Designing an antibody against the inhibitor of vertebrate lysozyme

How does an antibody grip a surface made mostly of loops, where polar groups sit beside greasy ones? Covering a methionine or proline is usually favorable, but burying a histidine or a stretch of backbone strips away water whose hydrogen bonds need replacing. This site on the inhibitor of vertebrate lysozyme from Komagataeibacter poses that problem. All structures here are computed, and every effect on binding is a prediction rather than a measurement.

Target sequence: MEGHKMMKKGLLLAGMMTVALSAGAHAEDISWADNQYPSAIMKGPHAAEITAGIHKIAGKEAKTVINLLSVETGPAHVINGIAYLAGCQPHMCMNFATIAFDGNGNYWGYLKDMDASYTHTYEKTFGHPSPEVLKLLKNEGIQK

Starting antibody Fv: VH: EVTLKESGPALVKPTQTLTLTCTFSGFPLNDAGEEVGWIRQPPGKALEWLANINSRDIKYYNPSLKNRLTISKDTSKNQVVLTMTNMDPVDTATYYCARMFLGRYDVWGQGTMVTVSS VL: DIQMTQSPSSLSASVGDRVTITCLASEDIKKWLAWYQQKPGKAPKLLIYAASTLQSGVPSRFSGSGSGTDYTLTISSLQPEDFATYYCQQNYDTPITFGGGTKVEIK

Co-folded model of the target and the binder:
């Protein structure tokens, strides 16, 4: 058995895997999202990843959340390494969705949706946001 | 009590810019469910939506009027202003401002007749 | 844009008649629909919102129904003061659009 050949291959694979795992642990820079409108973000190079993140946390409500983000209430803001996106129903901005994400692949969200009769309000929080993140998600006019 | 009142010129010449002011009271235009809109009605014809502005300064315009419309607000004066450029005789109409609350126009001004002629 | 088609464009009816006005949306508007009454020389007045919810102060002879693309305003027993033009309006999407109006004339 070619022990030198196997050890060389095994050592290279182990070393490459170790270096790759160490390199993959770094948080991604999300500063690109700051001051970008949600409609531009959702048409840009990060849209597929964000869409997948929204589906992961929102399940059956994901389409509603994504549709609400297409109606711009203002640009996204990055606060303490977390990007915040907000949108609302046209002419009905009390019906809104907000999404937050960080550089580590974590997503959080909030949806407030009132039916046309205004007698029933649906509210839901997605992911497990900290109290600080949740406060910003619920702020209809997200501020830095 | 919520009220709205339109003011502006009764007569405008073709190509001129129309400026209409809506002065309102009884609501501060600061809730997410509130907008002020402009709707016009040519004599004997249907209602036509022009523009809305909401409490967050989001502006909505009728796309058929292209870039002729500008809507703005001054919440300290309880006013909403509409400008419409390049007026033409076909723009002769009664112009209404109205409060939109939760997606419906629940209170309307009395309207102002604007005639566009040489 | 969501087009709103009202029918009929006009009708004549007698006091006490049941009157029905229809509004057809070019796409599903999820009951985000309002009805307005306009008398000659006056501003429009909101009658019904959310397709079927009666605005405060509006007589109970007015009712609204429908879902999806098809909506109806009904006056169960027409009164002389109901002589007016009626408009539907969708608020599901922008731009806001109105129907073409239905003029109701009393015989």
């Amino acid at each position: 058995m070619e022990g030198h050949k196997m050890m060389k291959k095994g050592l290279l694979l182990a070393g490459m895997m170790t270096v790759a795992l160490s390199a993959g642990a770094h948080a991604e820079d999300i500063s690109w999202a700051d001051n970008q409108y949600p409609s531009a973000i959702m048409k840009g190079p990060h849209a597929a990843e964000i869409t997948a993140g929204i589906h992961k946390i929102a399940g059956k409500e994901a389409k509603t959340v994504i549709n609400l983000l297409s109606v711009e209430t203002g640009p996204a803001h990055v606060i303490n390494g977390i990007a915040y996106l907000a949108g609302c129903q046209p002419h009905m901005c009390m019906n809104f969705a907000t999404i937050a994400f960080d550089g580590n692949g974590n997503y959080w969200g909030y949806l407030k949706d009132m039916d046309a009769s205004y007698t029933h309000t649906y509210e839901k929080t997605f992911g497990h946001p900290s109290p600080e993140v949740l406060k910003l998600l619920k702020n209809e006019g997200i501020q830095k | 009590e919520v009220t709205l009142k339109e003011s502006g010129p009764a007569l405008v010449k073709p190509t001129q810019t129309l400026t209409l002011t809506c002065t309102f009271s009884g609501f501060p235009l600061n809730d997410a469910g509130e907008e002020v809109g402009w709707i016009r009605q040519p004599p004997g014809k249907a209602l036509e939506w022009l523009a809305n502005i909401n409490s967050r300064d989001i502006k909505y315009y009728n796309p058929s009027l292209k870039n002729r419309l500008t809507i703005s607000k001054d919440t300290s004066k309880n006013q909403v202003v509409l400008t419409m450029t390049n007026m033409d005789p076909v723009d002769t109409a009664t112009y209404y401002c109205a409060r939109m609350f939760l997606g419906r126009y629940d209170v309307w001004g009395q309207g102002t007749m604007v005639t566009v002629s040489s | 844009d969501i087009q709103m088609t009202q029918s009929p464009s006009s009708l004549s009816a007698s006091v006490g008649d049941r009157v029905t006005i229809t509004c057809l949306a070019s796409e599903d508007i999820k009951k985000w629909l309002a009805w307005y009454q306009q008398k000659p020389g006056k501003a429009p007045k909101l009658l019904i919102y959310a397709a079927s919810t009666l605005q405060s102060g509006v007589p109970s002879r007015f009712s609204g129904s429908g879902s999806g693309t098809d909506y109806t305003l009904t006056i169960s027993s027409l009164q002389p003061e109901d002589f007016a033009t009626y408009y539907c309006q969708q608020n599901y999407d922008t731009p806001i659009t109105f129907g073409g109006g239905t003029k109701v004339e009393i015989k």

The prefixes H: and L: mark the antibody's heavy and light chains, and unprefixed residues belong to the target. Numbering is sequential along each chain. Each step changes the parent, meaning the best design so far, mostly in its binding loops, the CDRs.

Step 1. Should we expect H:L102A/L:W32Y to leave binding intact, or change it? In CDR-H3, H:Leu102 lies against Met94 and Tyr118, its backbone hydrogen-bonded to the latter. In CDR-L1, L:Trp32 covers Gln89, Met92, Asp115, Ala116 and Tyr118. Result: Change it, for the better, by prediction, and this variant becomes the parent. H:Ala102 still meets Tyr118, now joined by H:Phe101, while L:Tyr32 rests on Met92 and Ala116. Smaller side chains may let the loops settle more comfortably, though neither change can claim the credit alone.

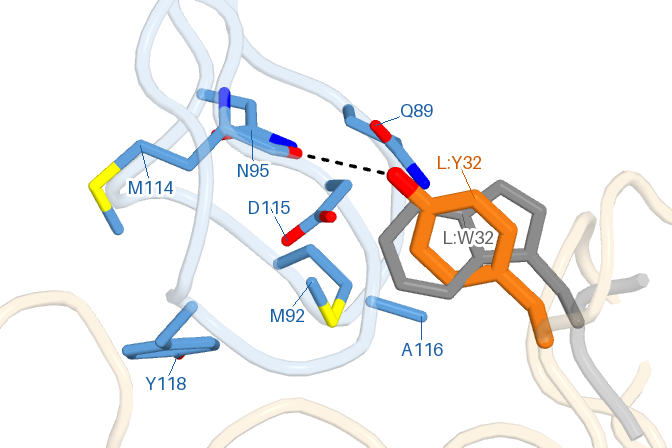
L:W32Y near Gln89, Met92, Ala116 and Tyr118, with the old side chain gray, the new one orange and target residues blue. Each close-up shows one of several predicted models, with close polar atoms joined by dashes; a bond that most other predictions lack is treated as absent in the text.

Step 2. Would H:A32F/L:N91T make the antibody bind any differently from the parent? H:Ala32 in CDR-H1 sits against Cys93, Met94 and Glu140, while L:Asn91 in CDR-L3 grazes Pro90 and Met92. Result: Yes, far more weakly in the model, so the parent stays. H:Phe32 adds Phe96 to its contacts, L:Thr91 only skims Pro90, and L:Thr94 loses its packing on that proline. The bulky ring may shift the interface, but the threonine could also be responsible.

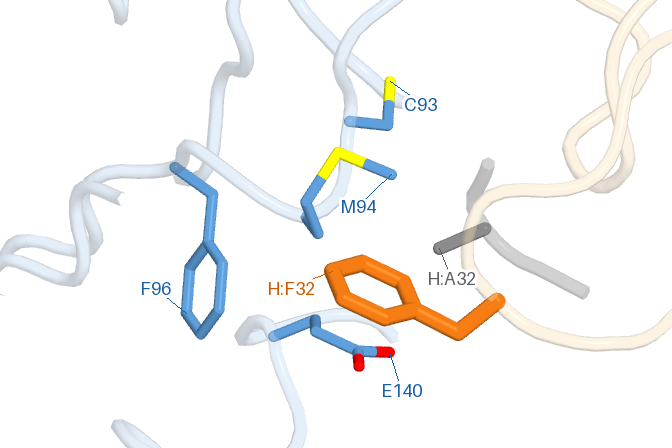
H:A32F beside Cys93, Met94, Phe96 and Glu140.

Step 3. Suppose we drop L:A50L/L:D93S from the panel: would we miss a better binder? L:Ala50 in CDR-L2 touches Ala116 and Ser117, and L:Asp93 in CDR-L3 brushes Pro90 and His91. Result: No, drop it; predicted binding declines sharply. The variant has no reliable placement on the target, so its contacts cannot be read. Leucine may be too large for the space beside Ala116, although the pair leaves the cause open.

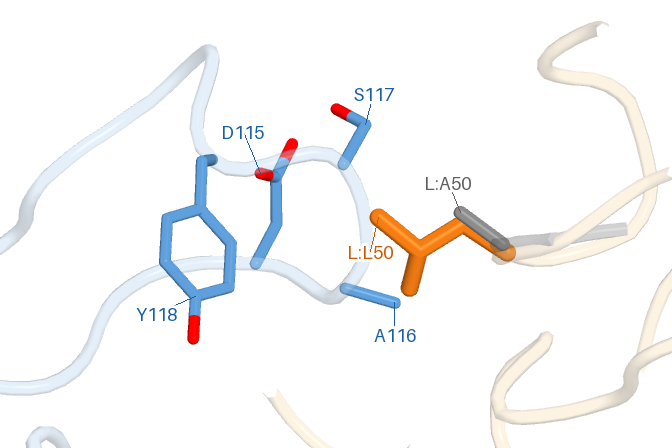
L:A50L overlaid on the parent's pose, near Ala116 and Ser117.

Step 4. Should H:Y60N/L:T94R preserve binding, or alter it? H:Tyr60 in CDR-H2 and L:Thr94 in CDR-L3 both press against Pro90 and His91, and the threonine hydrogen-bonds to that histidine. Result: Alter it, much for the worse, in the prediction, and we keep the parent. No trustworthy bound arrangement emerges. Removing an aromatic wall while introducing a long, charged side chain plausibly spoils the enclosure around His91.

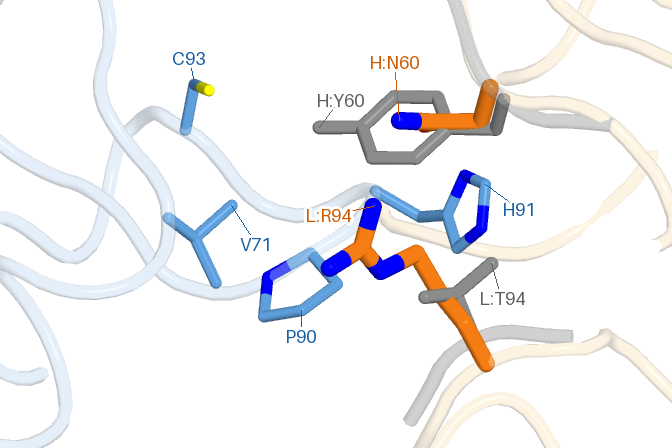
H:Y60N/L:T94R superimposed on the parent's pose, around Pro90 and His91.

Step 5. Would the antibody bind differently with H:G33W/L:N91F? H:Gly33 in CDR-H1 just reaches Met94, and L:Asn91 has only glancing contact with Pro90 and Met92. Result: No, essentially no differently, as modeled, so neither change is kept. H:Trp33 spreads over Met94, Met114 and Tyr118, L:Phe91 meets Met92 and Ala116, and H:Arg104 gains a hydrogen bond to Tyr118. The cost of accommodating these rings may cancel the benefit of the extra contact.

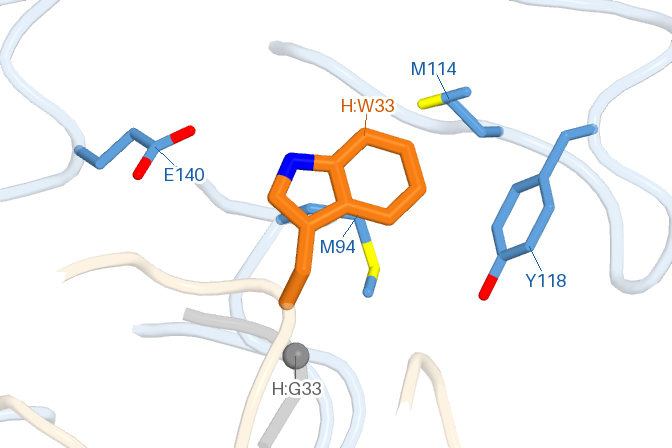
H:G33W with Met94, Met114, Tyr118 and Glu140.

Step 6. Would setting aside H:A32Y/H:M100Y cost us a better binder? H:Ala32 adjoins Cys93, Met94 and Glu140, and H:Met100 in CDR-H3 lies against His91. Result: No, set it aside; computed binding is far weaker. H:Tyr32 keeps Cys93 and Met94 but loses Glu140, H:Tyr100 still touches His91, and H:Phe101 comes away from Tyr118. Rigid rings probably fit less well than a small alanine or a flexible methionine, at one position or both.

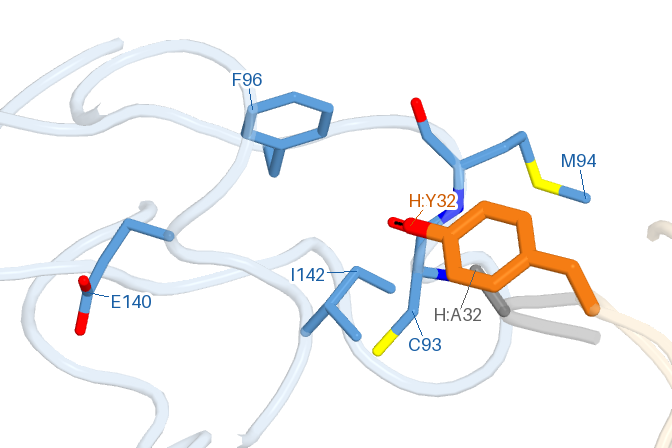
H:A32Y near Cys93, Met94, Phe96 and Glu140.

Step 7. Do we expect H:N52D/H:G103V to leave binding as it is, or shift it? H:Asn52 in CDR-H2 touches His91, and H:Gly103 in CDR-H3 hydrogen-bonds to it, backbone to backbone. Result: Shift it, steeply downward, by prediction, and the parent stands. The model cannot place this variant with confidence. Branched valine may disfavor the backbone shape that glycine allows, or aspartate may bring an unwelcome charge near H:Glu35, another partner of His91.

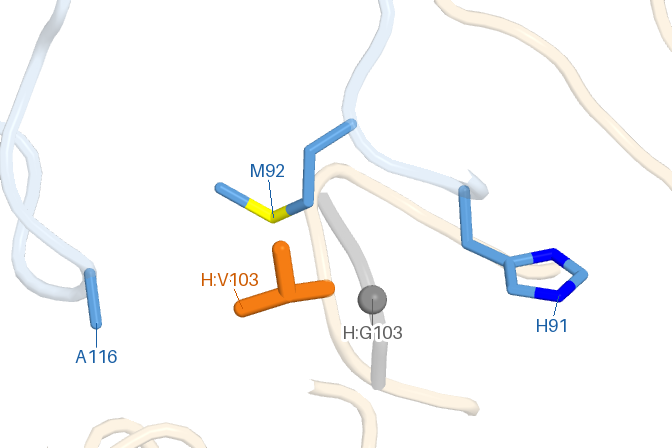
H:G103V laid onto the parent's pose, with His91, Met92 and Ala116.

Step 8. Would H:A102L/L:Y32N bind any differently from the parent? H:Ala102, which returns to its starting leucine, contacts Tyr118, while L:Tyr32 covers Met92 and Ala116. Result: Yes, it is predicted to bind far more weakly, and is discarded. Its bound geometry is uncertain. Since the starting design forms an interface with H:Leu102, losing the aromatic ring at L:32 is the likelier cause, though leucine may contribute.

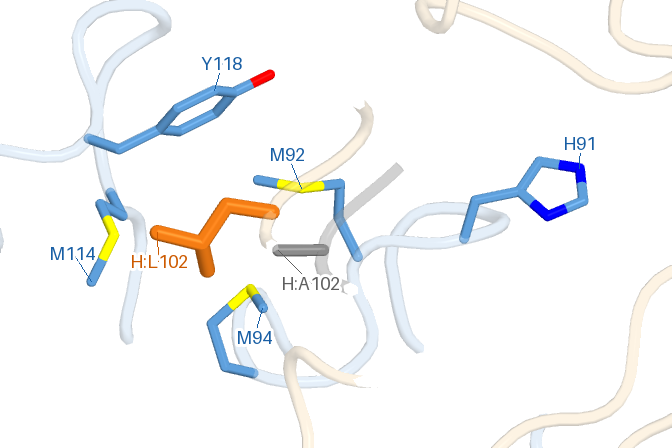
H:A102L among His91, Met92, Met94 and Tyr118.

Step 9. If we omit L:T94W, do we overlook a better binder? L:Thr94 fits against Pro90 and His91 and hydrogen-bonds to the latter. Result: No, omit it; modeled binding falls a long way. No dependable complex emerges, and here a single change is responsible. With arginine also faring badly as part of step 4, this position seems to have little room for anything much larger than threonine.

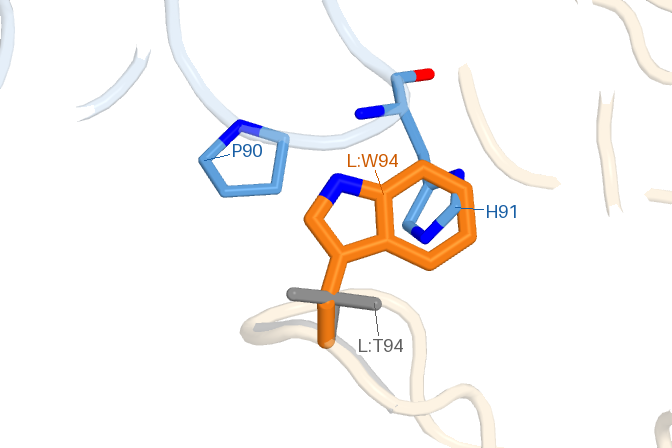
L:T94W overlaid on the parent's pose, beside Pro90 and His91.

Step 10. Should H:Y60V leave binding intact, or change it? H:Tyr60 flanks Pro90 and His91. Result: Change it, greatly for the worse, according to the prediction, so tyrosine stays. The variant's position on the target is unresolved. Valine is hydrophobic but short, and like the asparagine of step 4 it probably cannot replace a broad aromatic face against the proline and histidine rings.

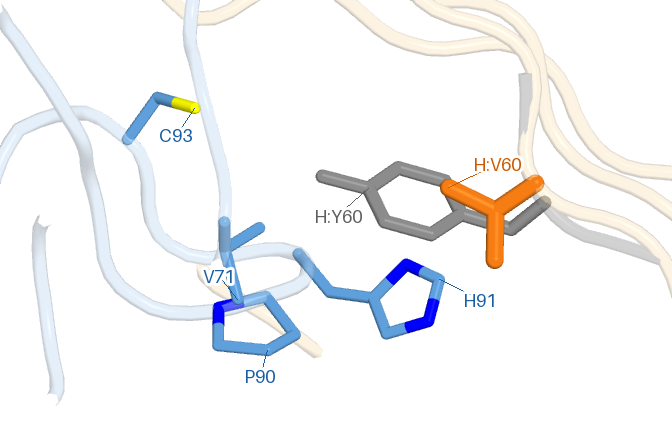
H:Y60V placed on the parent's pose, with Val71, Pro90, His91 and Cys93.

Step 11. Would L:N91H/L:P95A make the antibody bind differently? In CDR-L3, L:Asn91 skims Pro90 and Met92, while L:Pro95 has no lasting target contact. Result: Yes, more strongly, as computed, and this is the new parent. L:His91 nestles against the target's His91 and Met92. L:Tyr32 trades its packing on Met92 and Ala116 for a hydrogen bond to Gln89, and the target's His91 gains a bond to the L:Asp93 backbone while losing touch with H:Asn52. Histidine may fill the space better, alanine may relax the loop, or both.

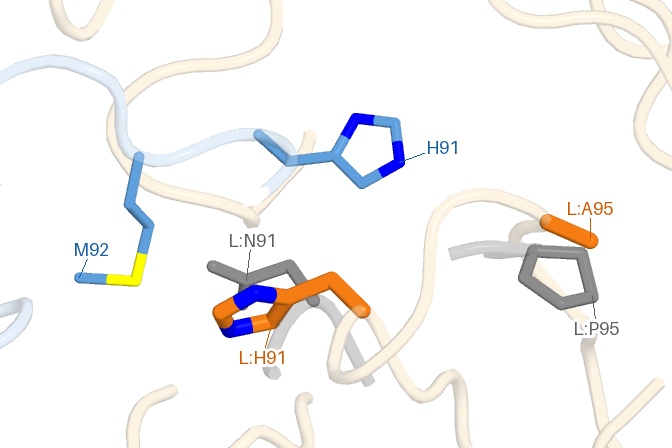
L:N91H/L:P95A with the target's His91 and Met92.

Step 12. Would dropping H:N54D mean missing a better binder? H:Asn54 in CDR-H2 makes only faint contact with Cys93. Result: No, it is expected to bind about the same, and the parent remains. H:Asp54 touches Cys93 just as lightly, while contacts elsewhere are both gained and lost. This position appears peripheral enough to accept a negative charge on a side chain of similar size.

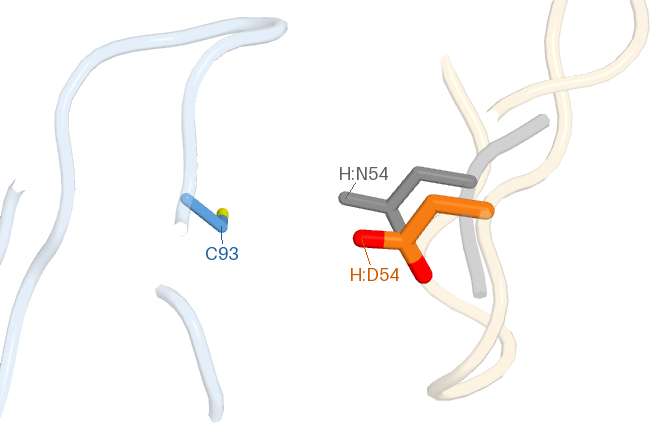
H:N54D next to Cys93.

Step 13. Should we expect binding to hold steady with H:E35K/H:R104L, or to move? H:Glu35 in CDR-H1 touches and hydrogen-bonds to His91, and H:Arg104 in CDR-H3 bonds to the backbone of Ala116. Result: Predicted binding moves, far for the worse, and the pair is rejected. There is no credible pose to inspect. Lysine reverses the charge beside His91 and cannot accept a hydrogen bond as glutamate does, while leucine's side chain cannot donate one. Either loss could explain the decline.

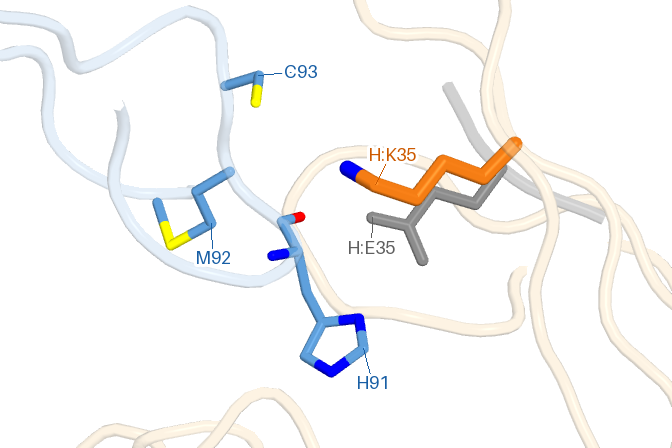
H:E35K superimposed on the parent's pose, near His91, Met92 and Cys93.

Step 14. Does H:F101Y bind any differently from the parent? H:Phe101 in CDR-H3 leans on Tyr118. Result: No, the prediction is essentially unchanged, and phenylalanine stays. H:Tyr101 makes no persistent target contact, and L:Tyr32 takes over from H:Ala102 against Met92. The contact between H:Phe101 and Tyr118 may be worth little, or the rearrangement may compensate for its loss.

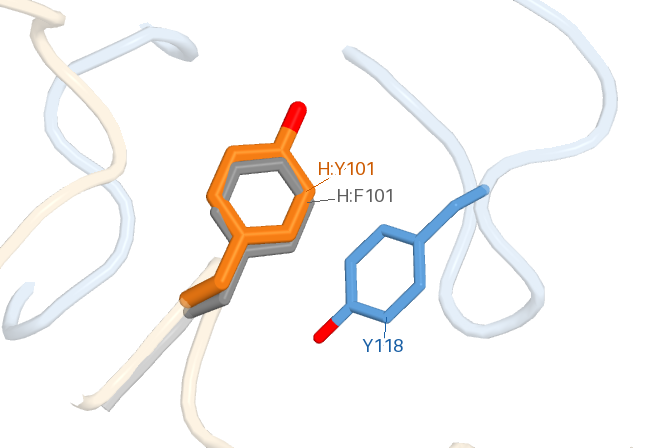
H:F101Y with Tyr118.

Step 15. Suppose H:R56S/L:D93P leaves the panel: do we lose a better binder? H:Arg56 in CDR-H2 forms a salt bridge with Glu140, and the L:Asp93 backbone hydrogen-bonds to His91. Result: No, modeled binding is about the same, so the parent stays. H:Ser56 loses steady contact and L:Pro93 merely brushes Pro90 and His91, while H:Glu35 gains a bond to the His91 backbone. Such gains may offset the losses, and salt bridges often contribute little when water competes for the charges.

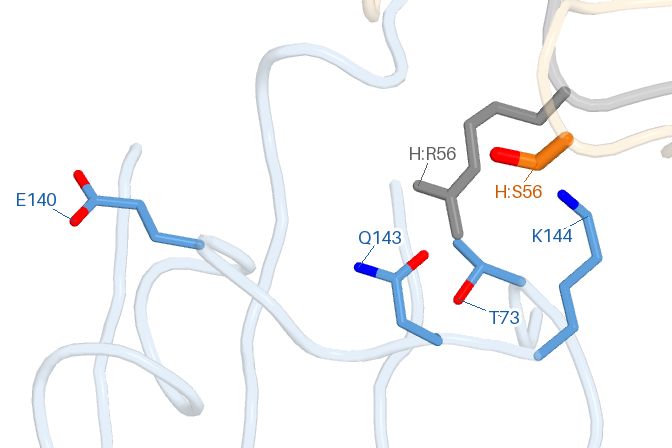
H:R56S with Thr73, Glu140, Gln143 and Lys144.

Step 16. Should L:Y92K leave binding untouched, or change it? L:Tyr92 in CDR-L3 scarcely reaches Pro90. Result: Change it, for the better, in the model, and the variant becomes the parent. L:Lys92 has equally slight contact with Pro90. Elsewhere, H:Asp31 gains a hydrogen bond to Tyr118, and L:Tyr32 shifts its packing from Gln89 to Met92. The lysine's own contacts do not explain the gain, which may arise indirectly through charge or loop shape.

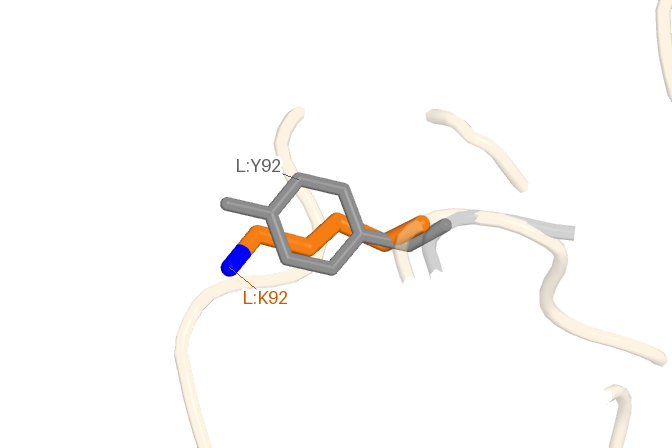
L:Y92K, with no target residue close enough to draw.

Step 17. Would the antibody bind any differently with H:D106N/L:D93N? H:Asp106 in CDR-H3 has no sustained target contact, and L:Asp93 bonds to His91 through its backbone. Result: No, predicted binding is essentially the same, and the parent is retained. H:Asn106 likewise stays clear, and L:Asn93 keeps the backbone bond. These negative charges seem dispensable, as suits a position away from the target and one that binds through its main chain.

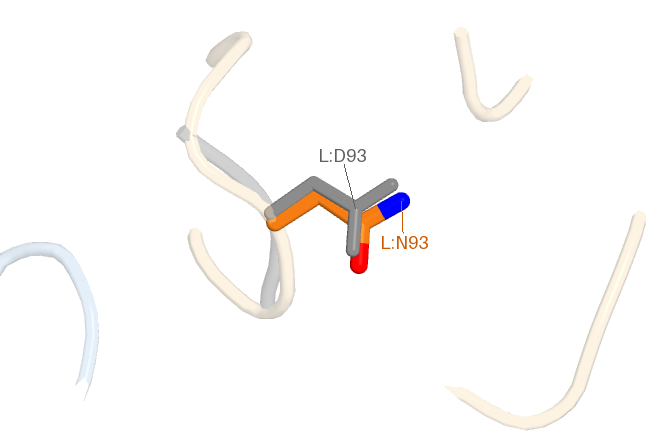
L:D93N, with no target residue near enough to show.

The best design overall is the variant from step 16, which carries H:L102A/L:W32Y/L:N91H/L:Y92K/L:P95A. It is predicted to bind far better than the start, and its interface is modeled with confidence.

Final sequence: VH: EVTLKESGPALVKPTQTLTLTCTFSGFPLNDAGEEVGWIRQPPGKALEWLANINSRDIKYYNPSLKNRLTISKDTSKNQVVLTMTNMDPVDTATYYCARMFAGRYDVWGQGTMVTVSS VL: DIQMTQSPSSLSASVGDRVTITCLASEDIKKYLAWYQQKPGKAPKLLIYAASTLQSGVPSRFSGSGSGTDYTLTISSLQPEDFATYYCQQHKDTAITFGGGTKVEIK

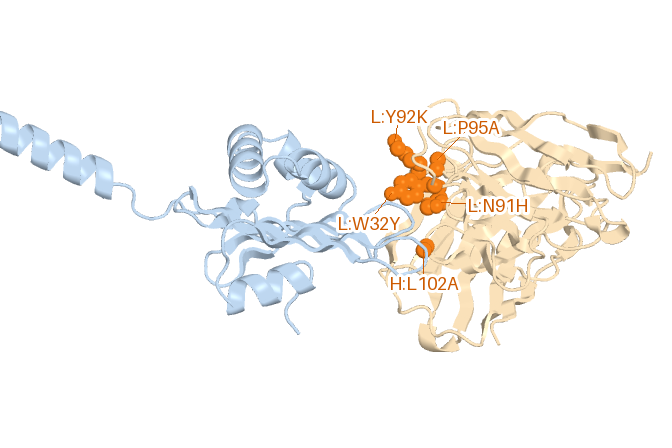
The whole final complex, with the target pale blue, the antibody pale orange and the side chains that differ from the start as orange spheres.

What, then, does this target want from a binder? The predictions favor a close enclosure around its His91. H:Tyr60, H:Met100, L:His91 and L:Ile96 supply the walls, H:Glu35 supplies hydrogen bonds, and the backbones of H:Gly103, L:Asp93 and L:Thr94 add more. The clearest evidence, from single changes, supports an aromatic ring at H:60 and a compact threonine at L:94, beside Pro90. Paired changes suggest keeping the acid at H:35, flexible methionine at H:100 and glycine at H:103.

Around that center, the predictions favor moderate bulk: tyrosine at L:32 against Gln89 and Met92, and alanine at H:32, H:102 and L:50, with H:Arg104 bonding to the Ala116 backbone. These preferences, like that for L:His91 with L:Ala95, rest on paired changes and are less certain. Lysine at L:92 improves predicted binding on its own, for unclear reasons, while H:54, H:56, H:101, H:106 and L:93 allow some variation.

The models argue against crowding the His91 enclosure, removing its aromatic wall or reversing the charge within it. They also give little reason to add large rings simply to touch more of the target, since a well-fitted smaller side chain often does as well or better.